Changing a minibinder against the chemotaxis protein CheW

Our target is CheW from an unclassified Bordetella, possibly just one domain of it: MEKLINNEWLIFRCGKQEYGIDILNVQELRGYEPEMVTRVAKSAEHVQGLINLRGQIIPVIDLRIVLQISEIEVNDKTVIVILNLEERMVGVIVDSVSDVLVIEQDAIQPAPKTQDMGQTRSLLGLATSENRLIQLLDISSVIGDSADDIEGQLAG

Our starting design is an 85-residue minibinder: GRPAIPEETALKIAKRIARAYRKQGRKVTLEPLPRPDDDKPPLRVKEGSNEINIYYPGPEDWSGYRIDPASIASDDDRVVLERLN

This is the structural model for those sequences.
């Protein structure tokens, strides 16, 4: 059975770099205000806490920290992206959301071998749009361990 | 202040999500968020058993415009707004 591969990507910025994620993971977009988030004690640096969306409790992760961005700020462009990842909901904080692009599979370049930048499976590939380099992410892989950590901390 | 995601951008994203689900053979509706909802995200996807509902900023955010239904059926990236009055 052949799986249909989606070619629509949500484009967002963290630091000076642009990233893409599969648009079908996106469940909700909203401006990020730190007051929305309830802190969880003794959480990892990238874990911001929990948000209550219409009665549903959703863990929030700062994707900028996961991606090792050195300068992090919150301003009127900061966005929380609510994702559905294999039937679990997770919010991720990014610096801005700018676009949606169609990126065909044959336009995706293989990722360089960079072992000190994280897991190779987390970066699906690279694309160029209007002379801007876009890093295409497997968002489930990027934040998979972090989401499991939040579940463990909430249970503890 | 200015919204983190402008309404036109949110609508473009909503249309592209709708297109992506339709390519999977899913039934999709694209509608403005119902009016008396104090929690108005620029974009919300509601996945049901029979269909996907995608909500974008409501009529008060568009000052008398809505998305032209023909734009939802097309494969191009254009968003056509229809004046309500």
């Amino acid at each position: 059975m052949e799986k249909l591969i989606n070619n629509e990507w949500l484009i967002f910025r963290c630091g000076k770099q642009e990233y893409g994620i599969d648009i079908l993971n996106v469940q909700e977009l909203r401006g990020y205000e730190p007051e929305m988030v309830t802190r969880v004690a003794k959480s990892a640096e990238h874990v911001q806490g929990l948000i209550n969306l219409r009665g549903q409790i959703i863990p929030v992760i700062d994707l900028r920290i996961v991606l090792q961005i050195s300068e992090i700020e919150v301003n009127d462009k900061t966005v929380i992206v609510i994702l559905n990842l294999e039937e679990r909901m997770v919010g991720v904080i990014v610096d801005s959301v700018s676009d949606v692009l169609v990126i065909e599979q044959d336009a995706i370049q293989p990722a360089p071998k960079t072992q000190d930048m994280g897991q190779t499976r987390s970066l699906l590939g690279l694309a160029t749009s209007e002379n801007r380099l876009i890093q295409l992410l497997d968002i489930s892989s990027v934040i998979g361990d972090s989401a499991d950590d939040i579940e463990g901390q909430l249970a503890g | 202040g200015r919204p983190a995601i402008p309404e036109e951008t949110a609508l473009k994203i909503a249309k592209r999500i709708a297109r992506a689900y339709r390519k999977q053979g899913r039934k999709v509706t694209l509608e403005p968020l119902p009016r008396p909802d104090d929690d108005k995200p620029p974009l919300r996807v509601k996945e049901g058993s029979n269909e996907i509902n995608i909500y974008y900023p409501g009529p008060e955010d568009w000052s008398g415009y809505r998305i032209d239904p023909a734009s939802i059926a097309s494969d191009d990236d254009r968003v056509v707004l229809e004046r309500l009055n």

The binder's first helix lies across a hydrophobic patch formed by target L10, I23, L24, V26, L29 and V100, with acidic E8 and D99 at the rim. A binder strand pairs with the target strand at Q27 and L29. All the structures, and every verdict on binding, come from computed predictions and not from measurement. We compare each variant with the best design so far, initially the starting one.

We begin with P34→E/R78→D, at two binder loop residues with no steady hold on the target. The pair is predicted to be harmless. Neither new residue makes a lasting contact, so these positions seem free to carry acids. We keep the starting design.

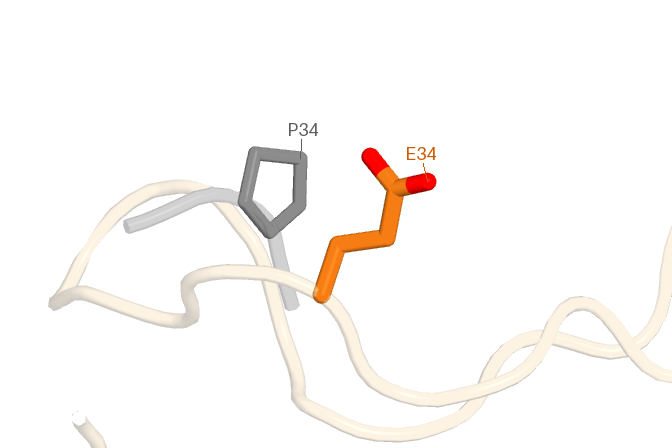
P34→E, with the old binder overlaid on the new pose and no target residue near enough to draw; close-ups show old side chains in gray, new in orange and target residues in blue. These views use one predicted model apiece and draw its polar contacts as dashes; the text follows the consensus of the predictions, so the two can differ.

Next is I13→M/A20→I, in the first helix. Binder I13 rests on target L10, L29 and V100, and A20 on target E8 and L24. The prediction is very harmful. Both new residues keep those partners, and M13 adds target I23, but binder R16 and K23 lose polar contacts. The larger side chains may disturb how the helix sits.

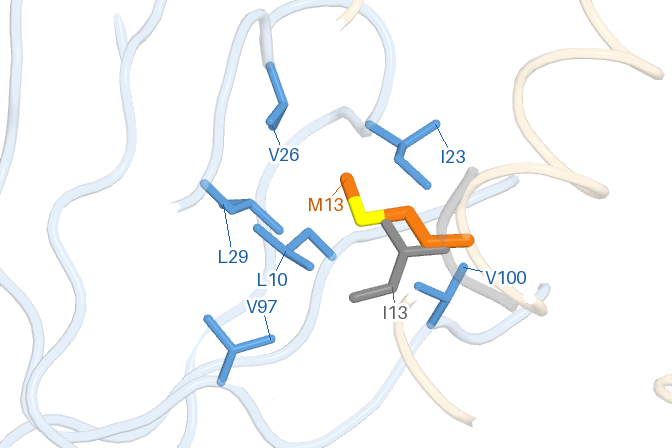
I13→M among target L10, I23, L29 and V100.

In A4→D/Q24→N, the binder's A4 starts against target K77, while its Q24 grazes target L24. These changes are predicted to be harmless. D4 only brushes target G31 and D76, and N24 still grazes L24. Such light contacts probably contribute little either way.

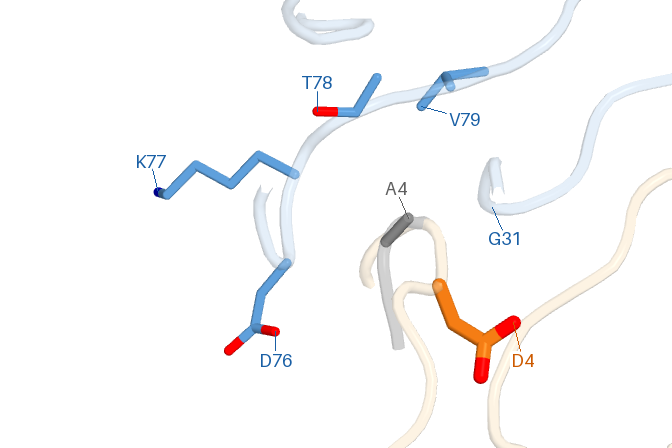
A4→D near target G31, D76 and K77.

Now take I17→L/V45→R. Binder I17 touches target I23 and V26, and V45 lies against target Q27, hydrogen bonding backbone to backbone. This variant is predicted to be severely harmful. The pose shifts, L17 retains only I23, R45 has no steady partner, and binder L43 separates from target L29. Disrupted strand pairing is a plausible cause.

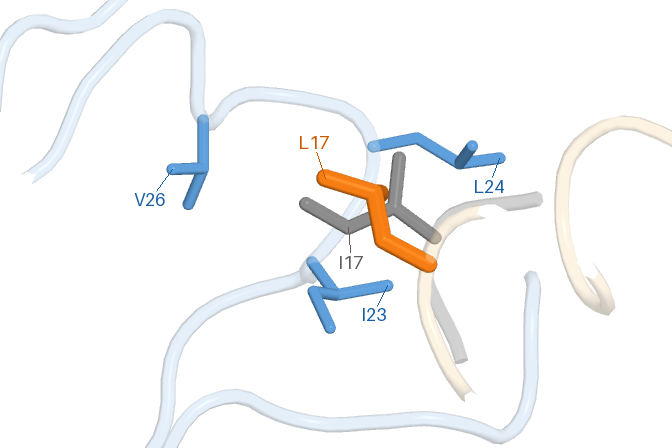
I17→L beside target I23, L24 and V26.

What about I17→L alone, at that same contact with target I23 and V26? It is predicted to be harmless. Leucine keeps I23 and trades V26 for L24, so a similar hydrophobic residue seems to serve. That points to V45→R, alone or in combination, as the previous variant's problem.

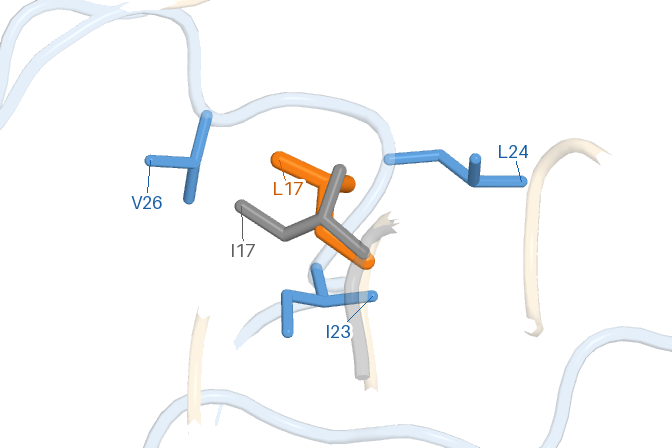
I17→L on its own, with target I23, L24 and V26.

Then comes R16→L/A20→S. Binder R16 forms a salt bridge with target E8, lies against V100 and hydrogen bonds to its backbone; A20 touches target E8 and L24. Here the changes are predicted to be very harmful, and no reliable pose emerges. Leucine cannot supply arginine's polar interactions, which may matter, though serine could share the blame.

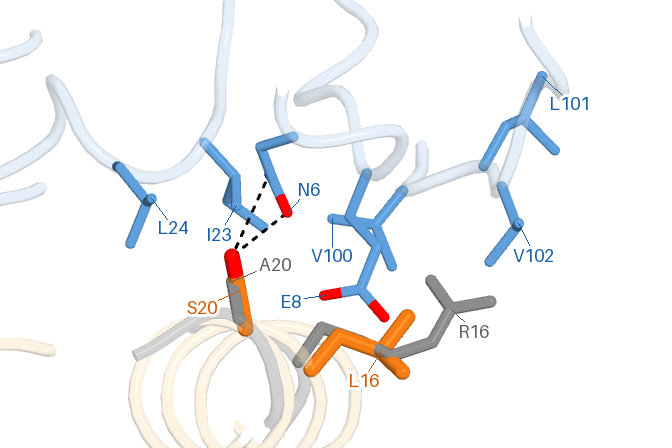
R16→L/A20→S near target E8, L24 and V100.

Consider A20→I by itself, replacing the methyl group that meets target E8 and L24. It is predicted to be harmful. Isoleucine touches both, but binder K23 loses target N7 and E8, and R16 loses its hydrogen bond to target V100. The space probably suits a small residue.

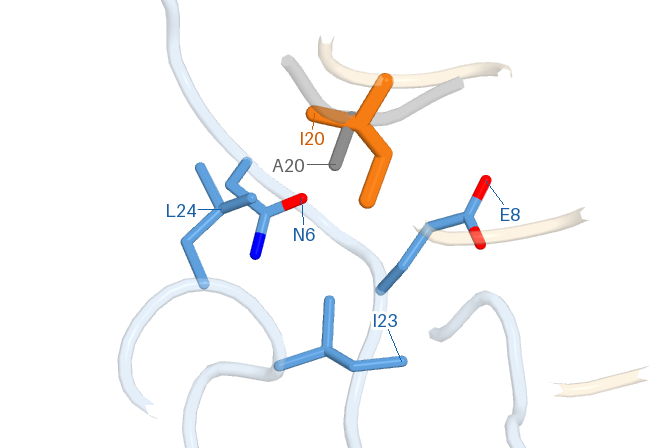
A20→I beside target E8 and L24.

With R16→L/A20→E, we change the binder arginine that spans target E8 and V100, and the alanine against E8 and L24. The pair is predicted to be strongly harmful, again leaving no trustworthy pose. Removing a positive charge and adding a negative one beside target E8 looks unfavorable, but neither change is tested alone.

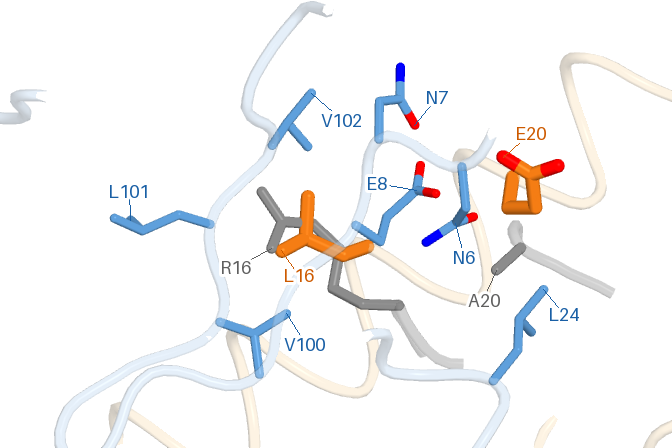
R16→L/A20→E near target N7, E8, L24 and V100.

We return to I13→M, now singly, where isoleucine meets target L10, L29 and V100. The prediction is harmful. Methionine keeps all three and reaches target V97, yet binder K23 loses its salt bridge to target E8. Compact, branched isoleucine may simply fit better. Both halves of I13→M/A20→I thus carry a predicted cost.

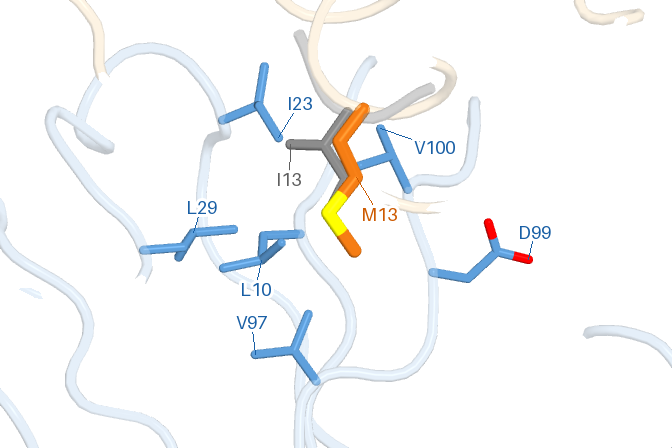
I13→M among target L10, L29, V97 and V100.

R19→H/D39→F alters two salt bridges, from binder R19 to target E8 and from binder D39 to target R30. Together the changes are predicted to be harmless. H19 hydrogen bonds to E8, while F39 only skims target R30 and E33. Neither bridge appears essential, and the starting design remains our reference.

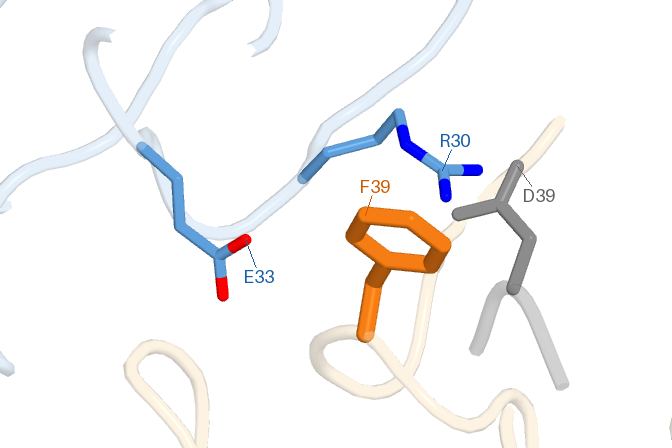
D39→F near target R30 and E33, with the old binder overlaid on the new pose.

In T9→L/K40→Y, the binder's helical T9 just brushes target S98, and its loop residue K40 has no steady partner. This variant is predicted to be helpful, and it becomes the best design so far. L9 lies against target V97, S98 and D99, while Y40 has no lasting contact. Elsewhere, binder N50 gains a hydrogen bond to target Q27, and L43 loses its backbone pairing with target L29. Leucine plausibly extends the helix's hydrophobic face, but we cannot divide the credit.

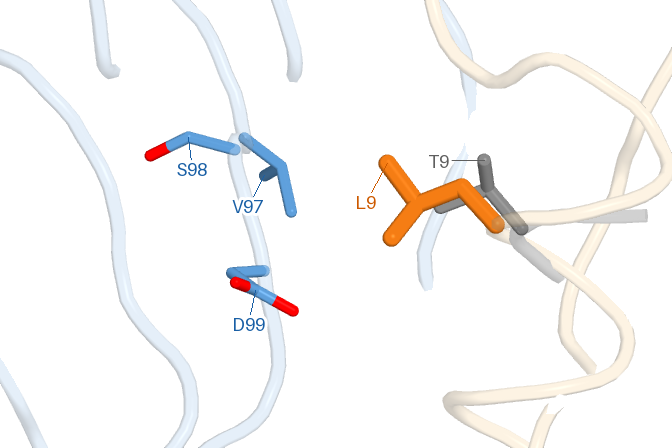
T9→L beside target V97, S98 and D99.

On that background we try I52→T, in the binder's third strand, where isoleucine leans on target Q27. This is predicted to be harmful. Threonine still touches Q27, but binder N50 loses its hydrogen bond there. A smaller, more polar side chain may support this strand less well.

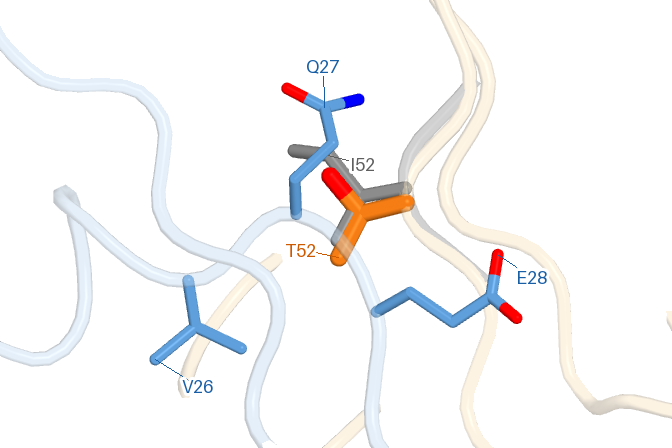
I52→T with target V26, Q27 and E28.

E8→K concerns the binder's own E8, a helix residue without a steady target contact. The change is predicted to be helpful, so we carry it forward in the new best design so far. Lysine has no steady partner either, although binder D39 and Y40 now reach target R54. Direct contacts at position 8 do not explain the gain; a more positive binder may suit this acidic target.

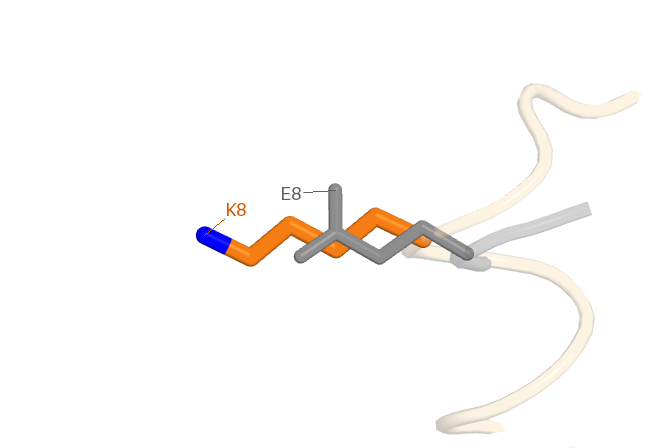
Binder E8→K, with no target residue within drawing range.

Next, E51→L replaces a binder strand residue whose backbone hydrogen bonds to target Q27. It is predicted to be very harmful. That bond survives, while binder Q24 loses its hydrogen bond to target L4 and P41 leaves target E28. The contacts offer no clear explanation for so large an effect.

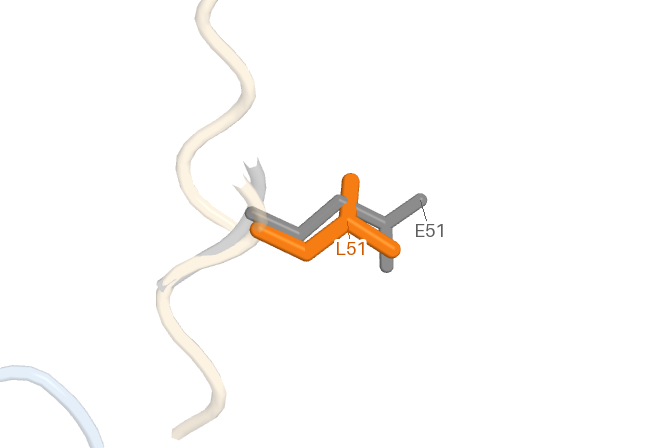
E51→L, with no target residue close enough to show.

In P41→G, the binder proline starts against target E28 and R30. Glycine here is predicted to be harmful. It makes no steady contact, and neighboring D39 and Y40 let go of target R54. Proline probably provides both a contact surface and stiffness for the loop.

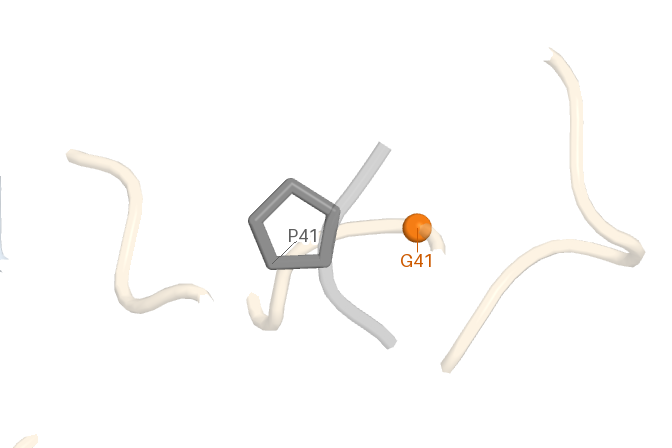
P41→G, with the old binder overlaid on the new pose and no target residue drawn.

I52→H revisits the binder isoleucine resting on target Q27. The predicted effect is severely harmful. Histidine hydrogen bonds to the backbone of target V26 but gives up the Q27 contact, and binder Q24 loses target L4 and L24. Taken with threonine, this suggests that position 52 prefers a sizable aliphatic side chain to a polar one.

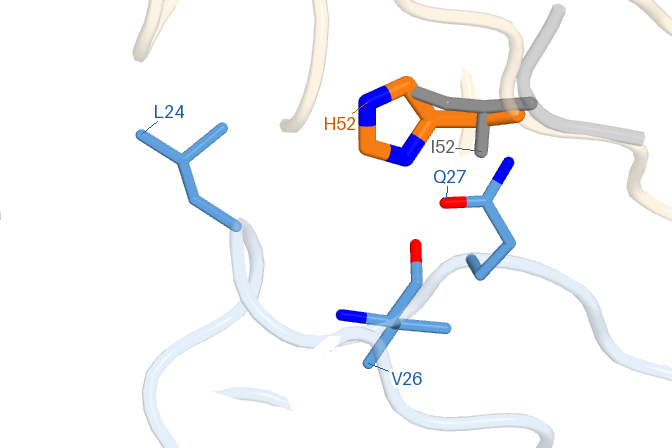
I52→H near target L24, V26 and Q27.

Now I17→R/K23→R. Binder I17 touches target I23, while binder K23 hydrogen bonds to target N7 and forms a salt bridge with target E8. The variant is predicted to be very harmful. R17 keeps I23 and hydrogen bonds to the backbone of target V26 and Q27; R23 keeps N7 but loses the bridge. Burying a charge where isoleucine and leucine both fit is a likely cost, though the two changes are not separated.

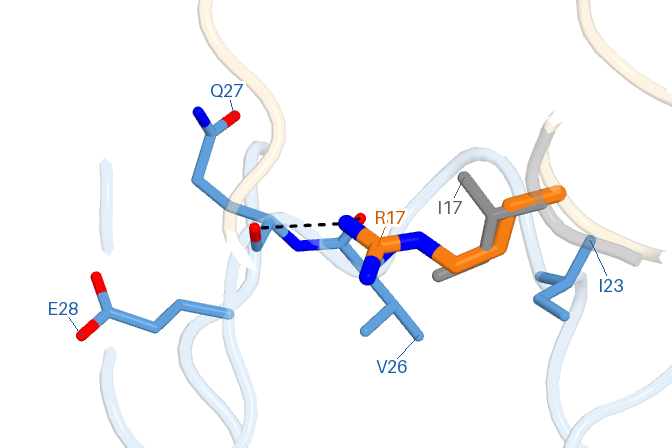
I17→R beside target I23, V26, Q27 and E28.

N50→D changes the binder asparagine that hydrogen bonds to target Q27. It is predicted to be harmful. Aspartate finds no steady partner, and binder K23 loses its bridge to target E8, although L43 pairs with target L29 again. The neutral amide can donate a hydrogen bond, which aspartate's side chain cannot, and that may be the difference.

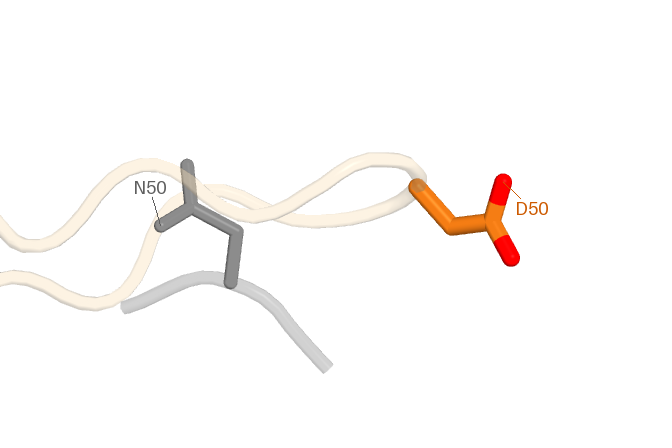
N50→D, with the old binder overlaid on the new pose and no target residue near enough to draw.

The best design overall carries E8→K/T9→L/K40→Y and is predicted to bind far better than the starting one: GRPAIPEKLALKIAKRIARAYRKQGRKVTLEPLPRPDDDYPPLRVKEGSNEINIYYPGPEDWSGYRIDPASIASDDDRVVLERLN

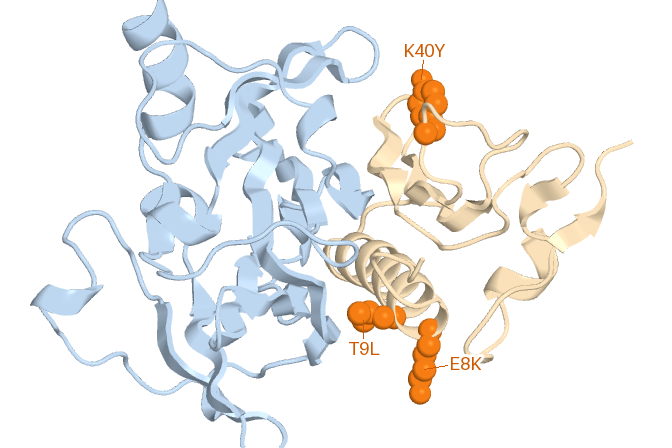
The final complex, with the target in pale blue, the binder in pale orange and the changed side chains as orange spheres.

So what does CheW want? The predictions favor a hydrophobic helix face with carefully sized side chains. On the binder, that means isoleucine at 13 against target L10, L29 and V100, isoleucine or leucine at 17 against target I23, and small alanine at 20 beside target L24. Leucine at 9, along target V97 to D99, and tyrosine at 40, against target R54, are favored as a pair. Around that face, binder K12 meets target D99, and R16, R19 and K23 meet target E8, with histidine tolerated at 19. Lysine is preferred to glutamate at binder position 8.

The target strand from Q27 to R30 is the other anchor. In the confidently modelled final interface, binder N53 and Y55 pair with its backbone, where L43 and V45 did at the start. Here the predictions favor binder proline at 41, asparagine at 50, glutamate at 51 and isoleucine at 52.

They argue against methionine at binder position 13, bulk at 20, glycine at 41, aspartate at 50, leucine at 51 and polar residues at 52. With less certainty, since these changes come only in pairs, they also discourage losing the binder's R16 or placing arginine at 17 or 45.